Side-chain changes in a minibinder against a DjlA N-terminal domain-containing protein

A helical surface on which leucines lie among charged side chains poses a double problem, because a binder must cover the hydrocarbon without cutting the charges off from water or a partner. The target, a co-chaperone DjlA N-terminal domain-containing protein from Planctomycetia, presented such a surface to an 86-residue minibinder. All structures and binding effects described here were model predictions, and experiments might show something different.

Target sequence: MATIQGIAGSKEAAIIARIVHPEKDDAPDDDIARAMLRLSLDQSDLDRLHELVVKNQDDALTPAEKTELESYLRISLMIDLMHAKALCTLKKHG

Starting binder sequence: SRQEIIIEEIEIFLQNFIEKLKKFPPTKNNKSFFEDFADELVALFRKLSKETRKKAKELAVKMLSENGLNEARDVFVEAIEELEKE

This is the structural model for those sequences.
């Protein structure tokens, strides 16, 4: 996964986002949608993200930590997209 | 309809994005992050008909403005205006 290597640019995140938003048919089936809702940052990643946000507020990030924070924020953006698509899929089956 | 489902996806994505930024506010000069956000939002807009894009744009701008996300809004508006020229 691109998140464990640190993302240097937006191209990798865009590619991953397209994987979760197939171009031909935007709706995953219900089983995939439910799995997508379970994907989230684990607790150690949430703790690290919080640490980086606090350092950012204090203007204490190193350049490497700025890159790390950007990677977390991009992955969080992809999670937002997955959850939105999954919720829409499950709602339309009502 | 598919158009209505895509609009709902856009709205939920924006709600999730806004809630995340309340917890993890970006620093000043996070233009690249807002450009990535705008690219993803424009990708959702590409799935909409031209007539539906107008209403969806008004919704997105309103949601971002009402939540104080003016930089994200401005980056999105610039990006969607390029799509509108196609």
């Amino acid at each position: 996964m691109a998140t464990i290597q640190g993302i240097a640019g937006s191209k990798e995140a865009a590619i991953i986002a397209r994987i979760v938003h197939p171009e031909k048919d935007d709706a995953p089936d219900d089983d995939i949608a439910r799995a997508m809702l379970r994907l989230s940052l684990d607790q150690s990643d949430l703790d690290r993200l919080h640490e980086l946000v606090v350092k950012n507020q204090d203007d204490a990030l190193t350049p490497a930590e700025k890159t790390e924070l950007e990677s977390y924020l991009r992955i969080s953006l992809m999670i937002d997209l997955m959850h939105a698509k999954a919720l829409c899929t499950l709602k339309k089956h009502g | 309809s598919r158009q209505e489902i895509i609009i709902e996806e856009i709205e939920i994505f924006l709600q999730n994005f806004i809630e995340k930024l309340k917890k993890f506010p970006p620093t000043k000069n996070n233009k690249s992050f807002f450009e990535d956000f705008a690219d993803e939002l424009v990708a959702l807009f590409r799935k909409l008909s031209k007539e539906t894009r107008k209403k969806a744009k008004e919704l997105a701008v309103k949601m971002l403005s009402e939540n104080g996300l003016n930089e994200a809004r401005d980056v999105f508006v610039e990006a969607i205006e390029e799509l509108e020229k196609e």

In the starting complex, the binder's first helix lay along the target from Ser76 to Lys92. The loop that followed reached target Leu49, Val53 and Asn56, and the second helix met target Leu73, Arg74, Leu77 and Leu81. Each variant was made from the running best, initially this design, and compared with it.

1. Ser32Ala and Lys47Tyr, both in the binder's second helix, left predicted affinity about the same and were not kept. Position 32 only grazed target Glu70 with either side chain. Lys47 had stood near the like charge of target Lys85, whereas the tyrosine rested against target His21 and hydrogen-bonded to its backbone. This apparently sensible exchange brought the pair no net benefit.

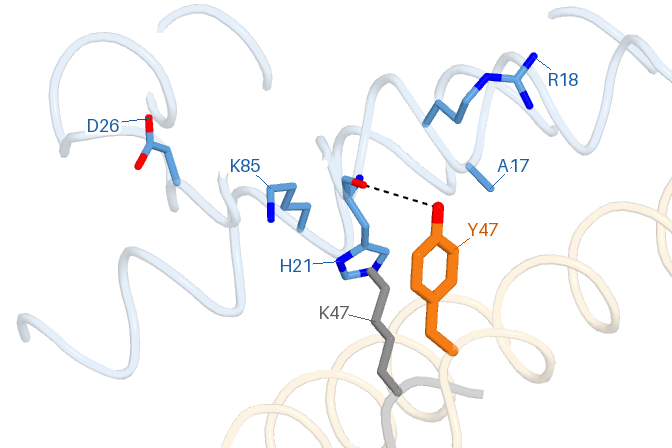
Lys47Tyr near target His21 and Lys85, with the old side chain gray, the new one orange and target residues blue. Each close-up shows one of several predicted models, with close polar atoms joined by dashes; some don't hold up in repeat predictions, and the text doesn't count them.

2. Thr27Gln, in the binder's loop, was computed to be unfavorable. Threonine had lain against target Asn56, and the longer glutamine met target Gln57 instead. One neutral polar partner was traded for another, perhaps with a more flexible side chain to immobilize. Threonine stayed.

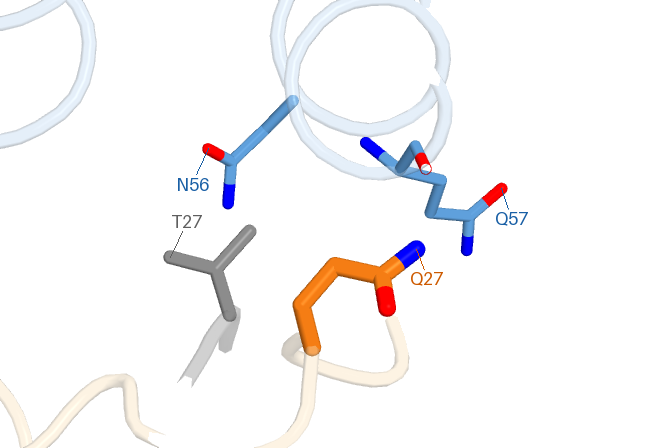
Thr27Gln beside target Asn56 and Gln57.

3. With Glu9Ser in the first helix, predicted affinity was lower. Glutamate had covered target Ala84, Lys85 and Cys88 and formed a salt bridge with Lys85, while serine scarcely reached Ala84 and Cys88. The binder shifted, gaining contact with target Leu73 but drawing its Ile12 away from target Leu87 and its Phe13 from target Leu77 and Asp80. Serine was probably too small to hold the helix in place.

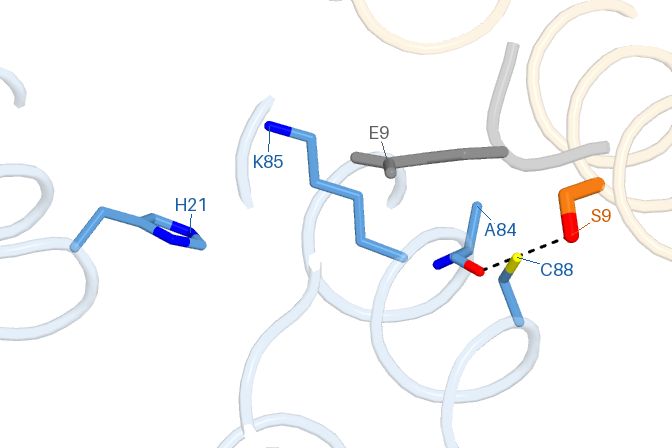
Glu9Ser with target Ala84, Lys85 and Cys88.

4. Phe13Leu was predicted to destabilize the complex. The binder's ring had spanned target Leu77, Asp80 and Leu81 in the middle of the site, and with leucine the binder could not be placed reliably. Hydrophobicity alone seemed insufficient here, although no new contacts could be examined.

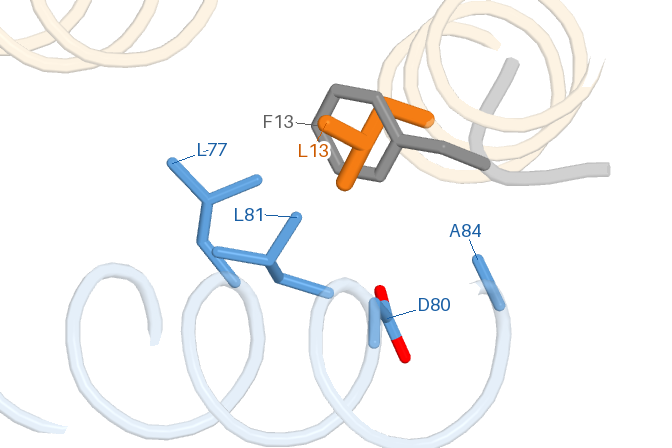
Phe13Leu with target Leu77, Asp80, Leu81 and Ala84.

5. Glu9Thr made little difference to predicted affinity, and glutamate was retained. Threonine gave up the salt bridge but, unlike serine, stayed against target Ala84 and Lys85. Since it exceeds serine by only a methyl group, modest nonpolar contact may have mattered more here than negative charge.

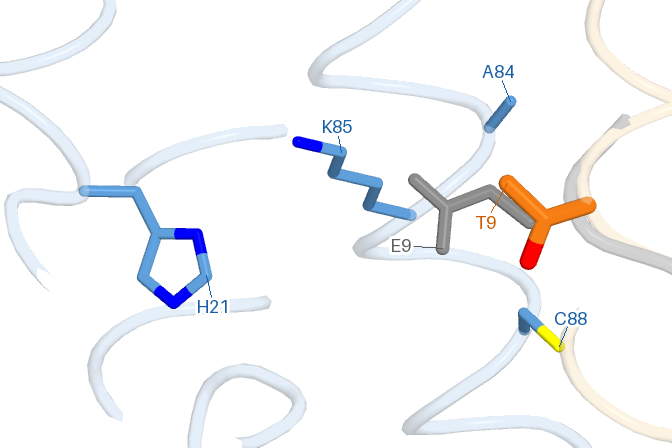
Glu9Thr with target Ala84, Lys85 and Cys88.

6. Ile5Glu was expected to enhance affinity and became the running best. Near the start of the first helix, isoleucine had leaned on target Lys92, and glutamate formed a salt bridge with it. An acid plausibly suited this lysine at the rim better than hydrocarbon did. Farther along, binder Lys20 exchanged its nonpolar contact with target Ser76 for a hydrogen bond.

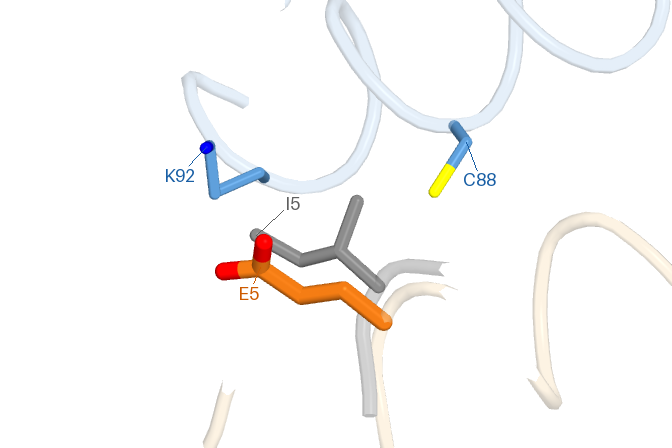
Ile5Glu beside target Cys88 and Lys92.

7. Asn16Phe together with Thr27Lys was predicted to stabilize the complex, and both were carried forward. Asn16 had touched target Asp80 and hydrogen-bonded to its backbone, whereas the ring extended across target Asp80, His83, Ala84 and Leu87. In the loop, Thr27 had by now only brushed target Asn56 and Gln57. Lysine lay against Asn56 and took over a salt bridge to target Asp59 from binder Lys28, while binder Glu9 lost its bridge to target Lys85. Broader nonpolar cover and the new ion pair were both plausible contributors, but neither change was tested alone.

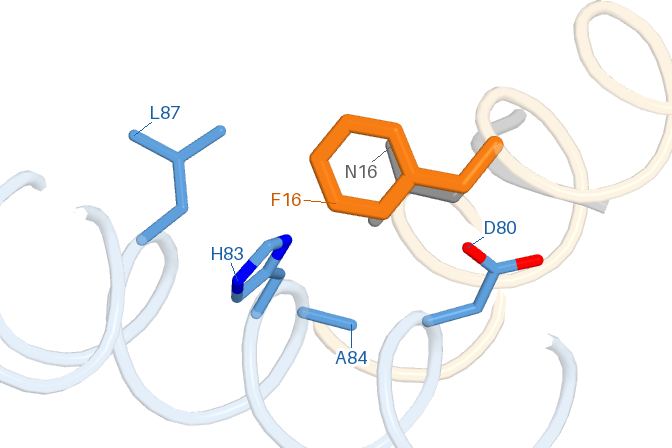
Asn16Phe with target Asp80, His83, Ala84 and Leu87.

8. Ile7Leu was computed to be unfavorable. Neither side chain at this first-helix position kept any lasting contact with the target, yet binder Phe37 lost touch with target Leu77. The contacts offered no direct explanation, though altered packing within the binder was possible.

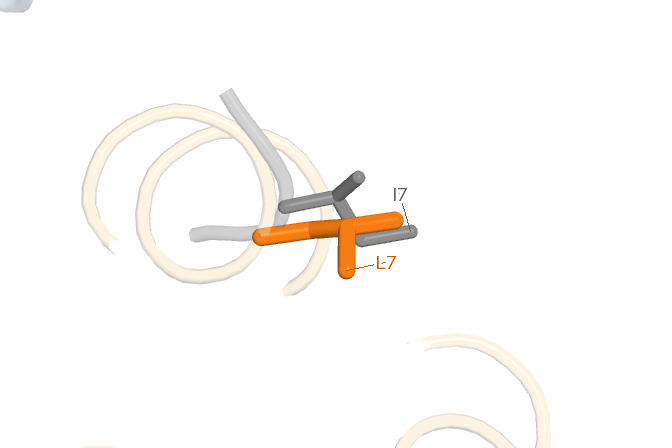
Ile7Leu, with no target residue near enough to be drawn.

9. Combining Glu9Asp with Ile12Phe gave a much lower predicted affinity, and no dependable arrangement of the complex emerged. Glu9 had rested on target Ala84 and Lys85, and Ile12 on target Ala84, Leu87 and Cys88. A shorter acid and a bulkier hydrophobe were thus placed on successive helical turns, and this variant could not show which was responsible.

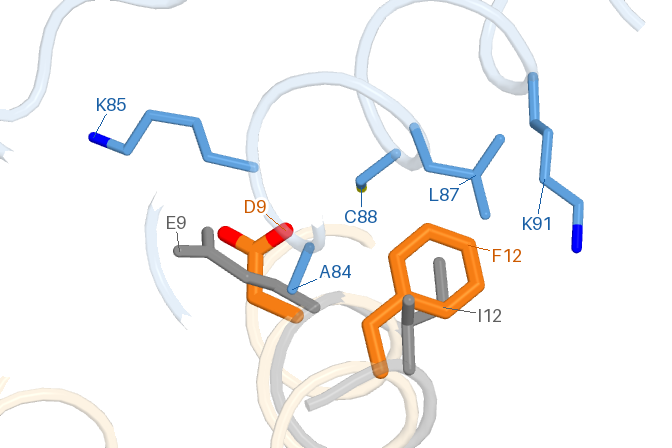
Ile12Phe and Glu9Asp laid onto the earlier design's pose, with target Ala84, Lys85, Leu87 and Cys88.

10. Phe17Leu was expected to reduce affinity sharply. Both side chains reached target Leu77 from the first helix, but binder Phe24 lost contact with target His50, and the return of the salt bridge between binder Glu9 and target Lys85 did not compensate. The ring may have filled space or supported the neighboring loop in a way leucine could not.

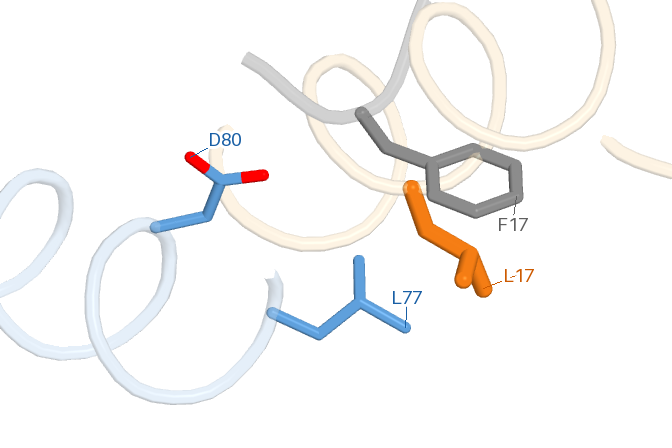
Phe17Leu beside target Leu77 and Asp80.

11. Ile12Val and Lys20Phe were jointly computed to be highly unfavorable, leaving the binder's position uncertain. Valine offered less hydrocarbon than the isoleucine that had covered target Ala84, Leu87 and Cys88. Phenylalanine could supply neither the lysine's hydrogen bond to target Ser76 nor its salt bridge with target Asp80. Leaving that acid unpaired might have been costly, but the changes were not separated.

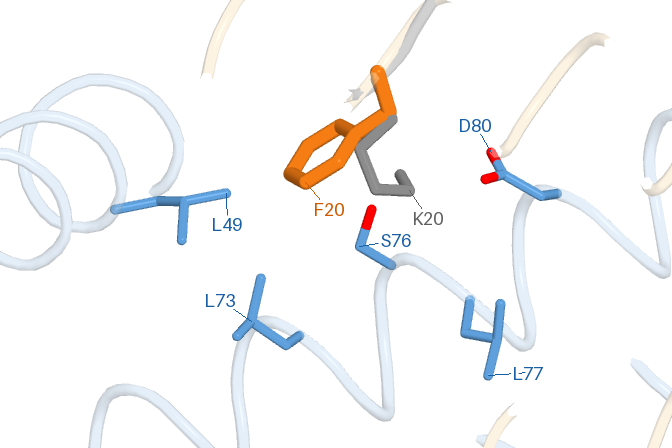
Lys20Phe laid onto the earlier design's pose, with target Leu73, Ser76, Leu77 and Asp80.

12. Predicted affinity was lower with Phe13Met and Phe17Gln. Methionine kept contact with target Asp80 and Leu81 and added Ala84, but left Leu77, while glutamine made no persistent contact. Binder Phe37 also withdrew from target Leu77, and binder Glu40 moved against it. Exchanging aromatic cover of this leucine for an acidic neighbor was a likely cause of the loss.

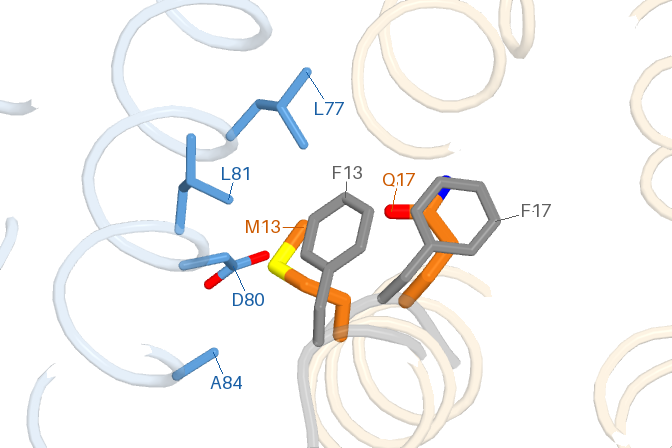
Phe13Met and Phe17Gln with target Leu77, Asp80, Leu81 and Ala84.

13. Ile12Phe on its own was computed to be roughly neutral and was not adopted. The ring met the same target residues as isoleucine, namely Ala84, Leu87 and Cys88, so the patch appeared to accept extra bulk without rewarding it. The large loss in variant 9 therefore pointed to Glu9Asp, alone or in combination with this ring.

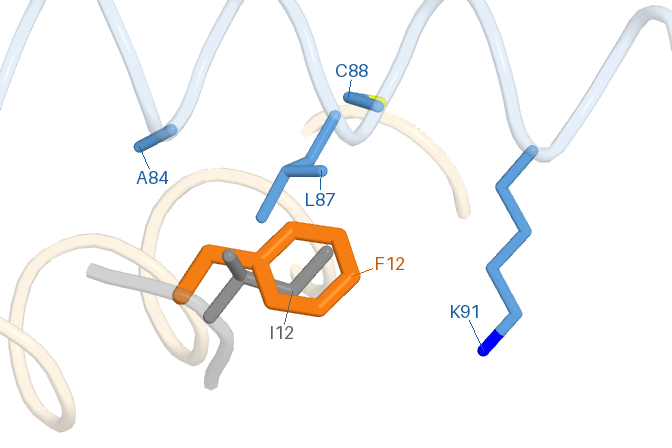
Ile12Phe with target Ala84, Leu87, Cys88 and Lys91.

14. Glu9Lys with Phe13Tyr was predicted to destabilize the complex severely, and no credible binding geometry was found. The first change put a positive charge where glutamate had adjoined target Lys85. The second added a hydroxyl to the ring seated among target Leu77, Asp80 and Leu81. Charge repulsion, burial of a polar group or both could have been at fault.

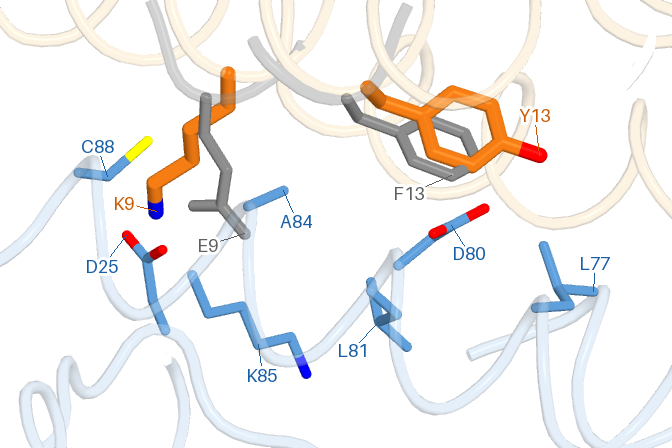
Phe13Tyr and Glu9Lys with target Leu77, Asp80, Leu81 and Lys85.

15. Lys27Ala and Phe33Leu together were expected to reduce affinity. Alanine made only glancing contact with target Asn56 and could not replace the salt bridge to target Asp59. In the second helix, leucine still touched target Leu73, as phenylalanine had. The clearer loss of contact was in the loop, although a cost from Leu33 could not be excluded.

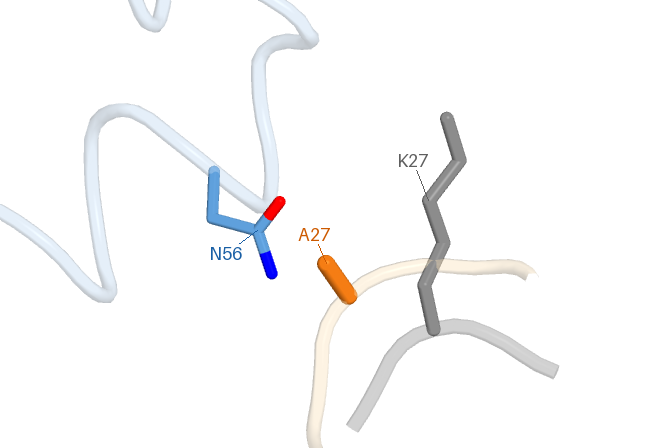
Lys27Ala beside target Asn56, with the old binder laid onto the new pose.

16. For Glu9Arg, predicted affinity was lower. Arginine lay along target Lys85 and Cys88 but left target Ala84, which glutamate had covered. Although binder Lys47 was no longer close to target Lys85, the change set another positive charge beside it. Repulsion and the uncovered alanine were reasonable explanations, consistent with the tolerance of neutral threonine.

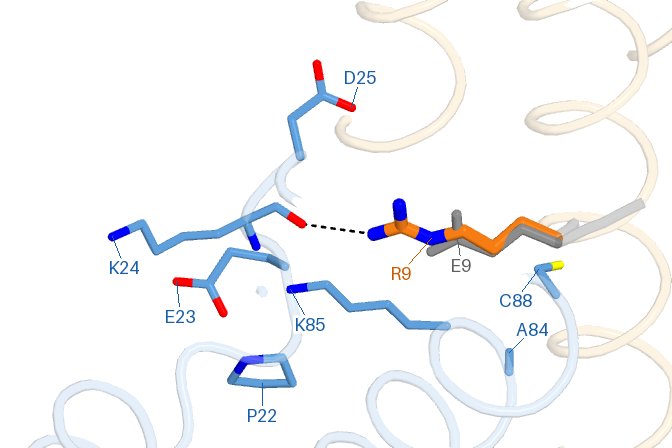
Glu9Arg with target Asp25, Ala84, Lys85 and Cys88.

17. Phe37Ile, in the second helix, was computed to be strongly unfavorable. Isoleucine preserved the contact with target Leu77, but other contacts rearranged. Binder Phe24 left target His50 and met target Leu73, binder Lys20 reached Leu77, and binder Ile12 lost target Cys88. These scattered effects suggested that the ring helped set the binder's shape, a role that a smaller, branched side chain filled poorly.

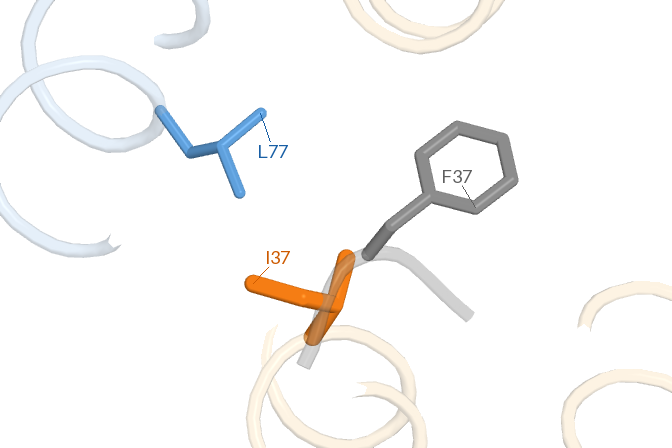
Phe37Ile beside target Leu77.

18. With Phe33Asn, predicted affinity was higher, and the variant became the running best. Phenylalanine had lain against target Leu73, whereas asparagine had no regular partner on the target. Binder Phe37 also lost contact with target Leu77, while binder Glu9 regained its salt bridge with target Lys85. That bridge had reappeared in unfavorable variants too, so the contacts did not account for the gain.

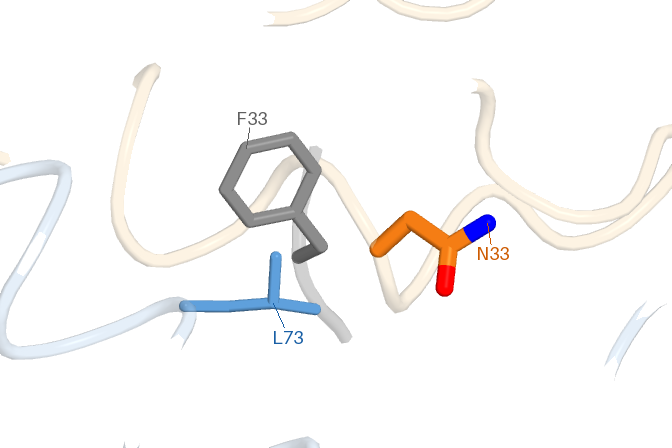
Phe33Asn beside target Leu73.

19. Ala43Gly left predicted affinity essentially unchanged, and alanine was kept. Neither residue engaged the target from this point in the second helix. Glycine generally weakens helices, but no such cost was evident in the predicted binding.

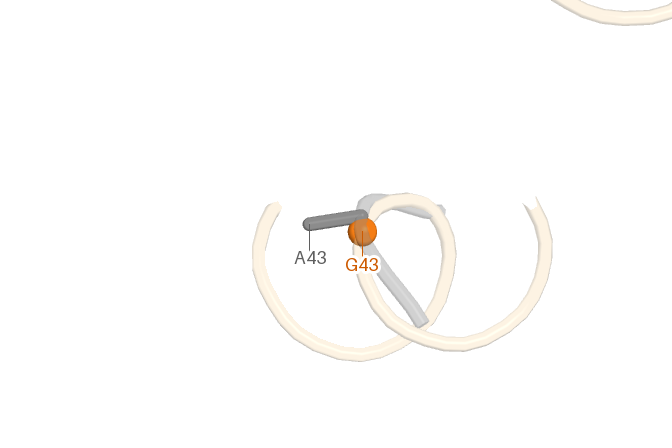
Ala43Gly, with no target residue within drawing range.

The best design overall was variant 18, which carried Ile5Glu, Asn16Phe, Thr27Lys and Phe33Asn. Its predicted affinity was much higher than that of the starting design, and its interface was modelled with confidence.

Final binder sequence: SRQEEIIEEIEIFLQFFIEKLKKFPPKKNNKSNFEDFADELVALFRKLSKETRKKAKELAVKMLSENGLNEARDVFVEAIEELEKE

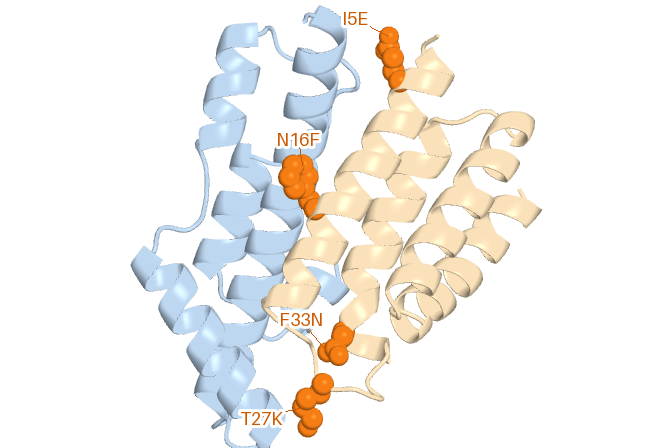
The whole final complex, with the target pale blue, the binder pale orange and side chains that differ from the start as orange spheres.

The predictions favored a nonpolar face on the binder's first helix, covering the target from Leu77 to Cys88. Phenylalanine was preferred at binder positions 13 and 17, over target Leu77 and Leu81, and position 12 accepted isoleucine or phenylalanine. Phe16 extended this face to target His83 and Leu87, though its benefit was computed only alongside Lys27. Binder Phe37 seemed to need its ring even though it lacked a target contact in the final model. Loop residue Phe24, never varied, covered target Leu46, Leu49, His50 and Val53.

Around this face, the predictions favored complementary charge. An acid suited binder position 5 beside target Lys92, although the final model showed contact there without a salt bridge. Binder Lys20 paired with target Asp80 and binder Lys27 with target Asp59, each supported only by variants with two changes. Position 9 accepted glutamate or threonine against target Ala84 and Lys85, and position 33 did better with asparagine than with a ring against target Leu73.

The changes to avoid, on these predictions, were smaller aliphatic replacements for binder Phe13, Phe17 and Phe37, serine or a positive charge at position 9, and probably aspartate there as well. Glutamine at position 27 and leucine at position 7 were also disfavored. Keeping a hydrophobic contact did not ensure that predicted affinity was kept, since the shape of the side chain making it appeared to matter too.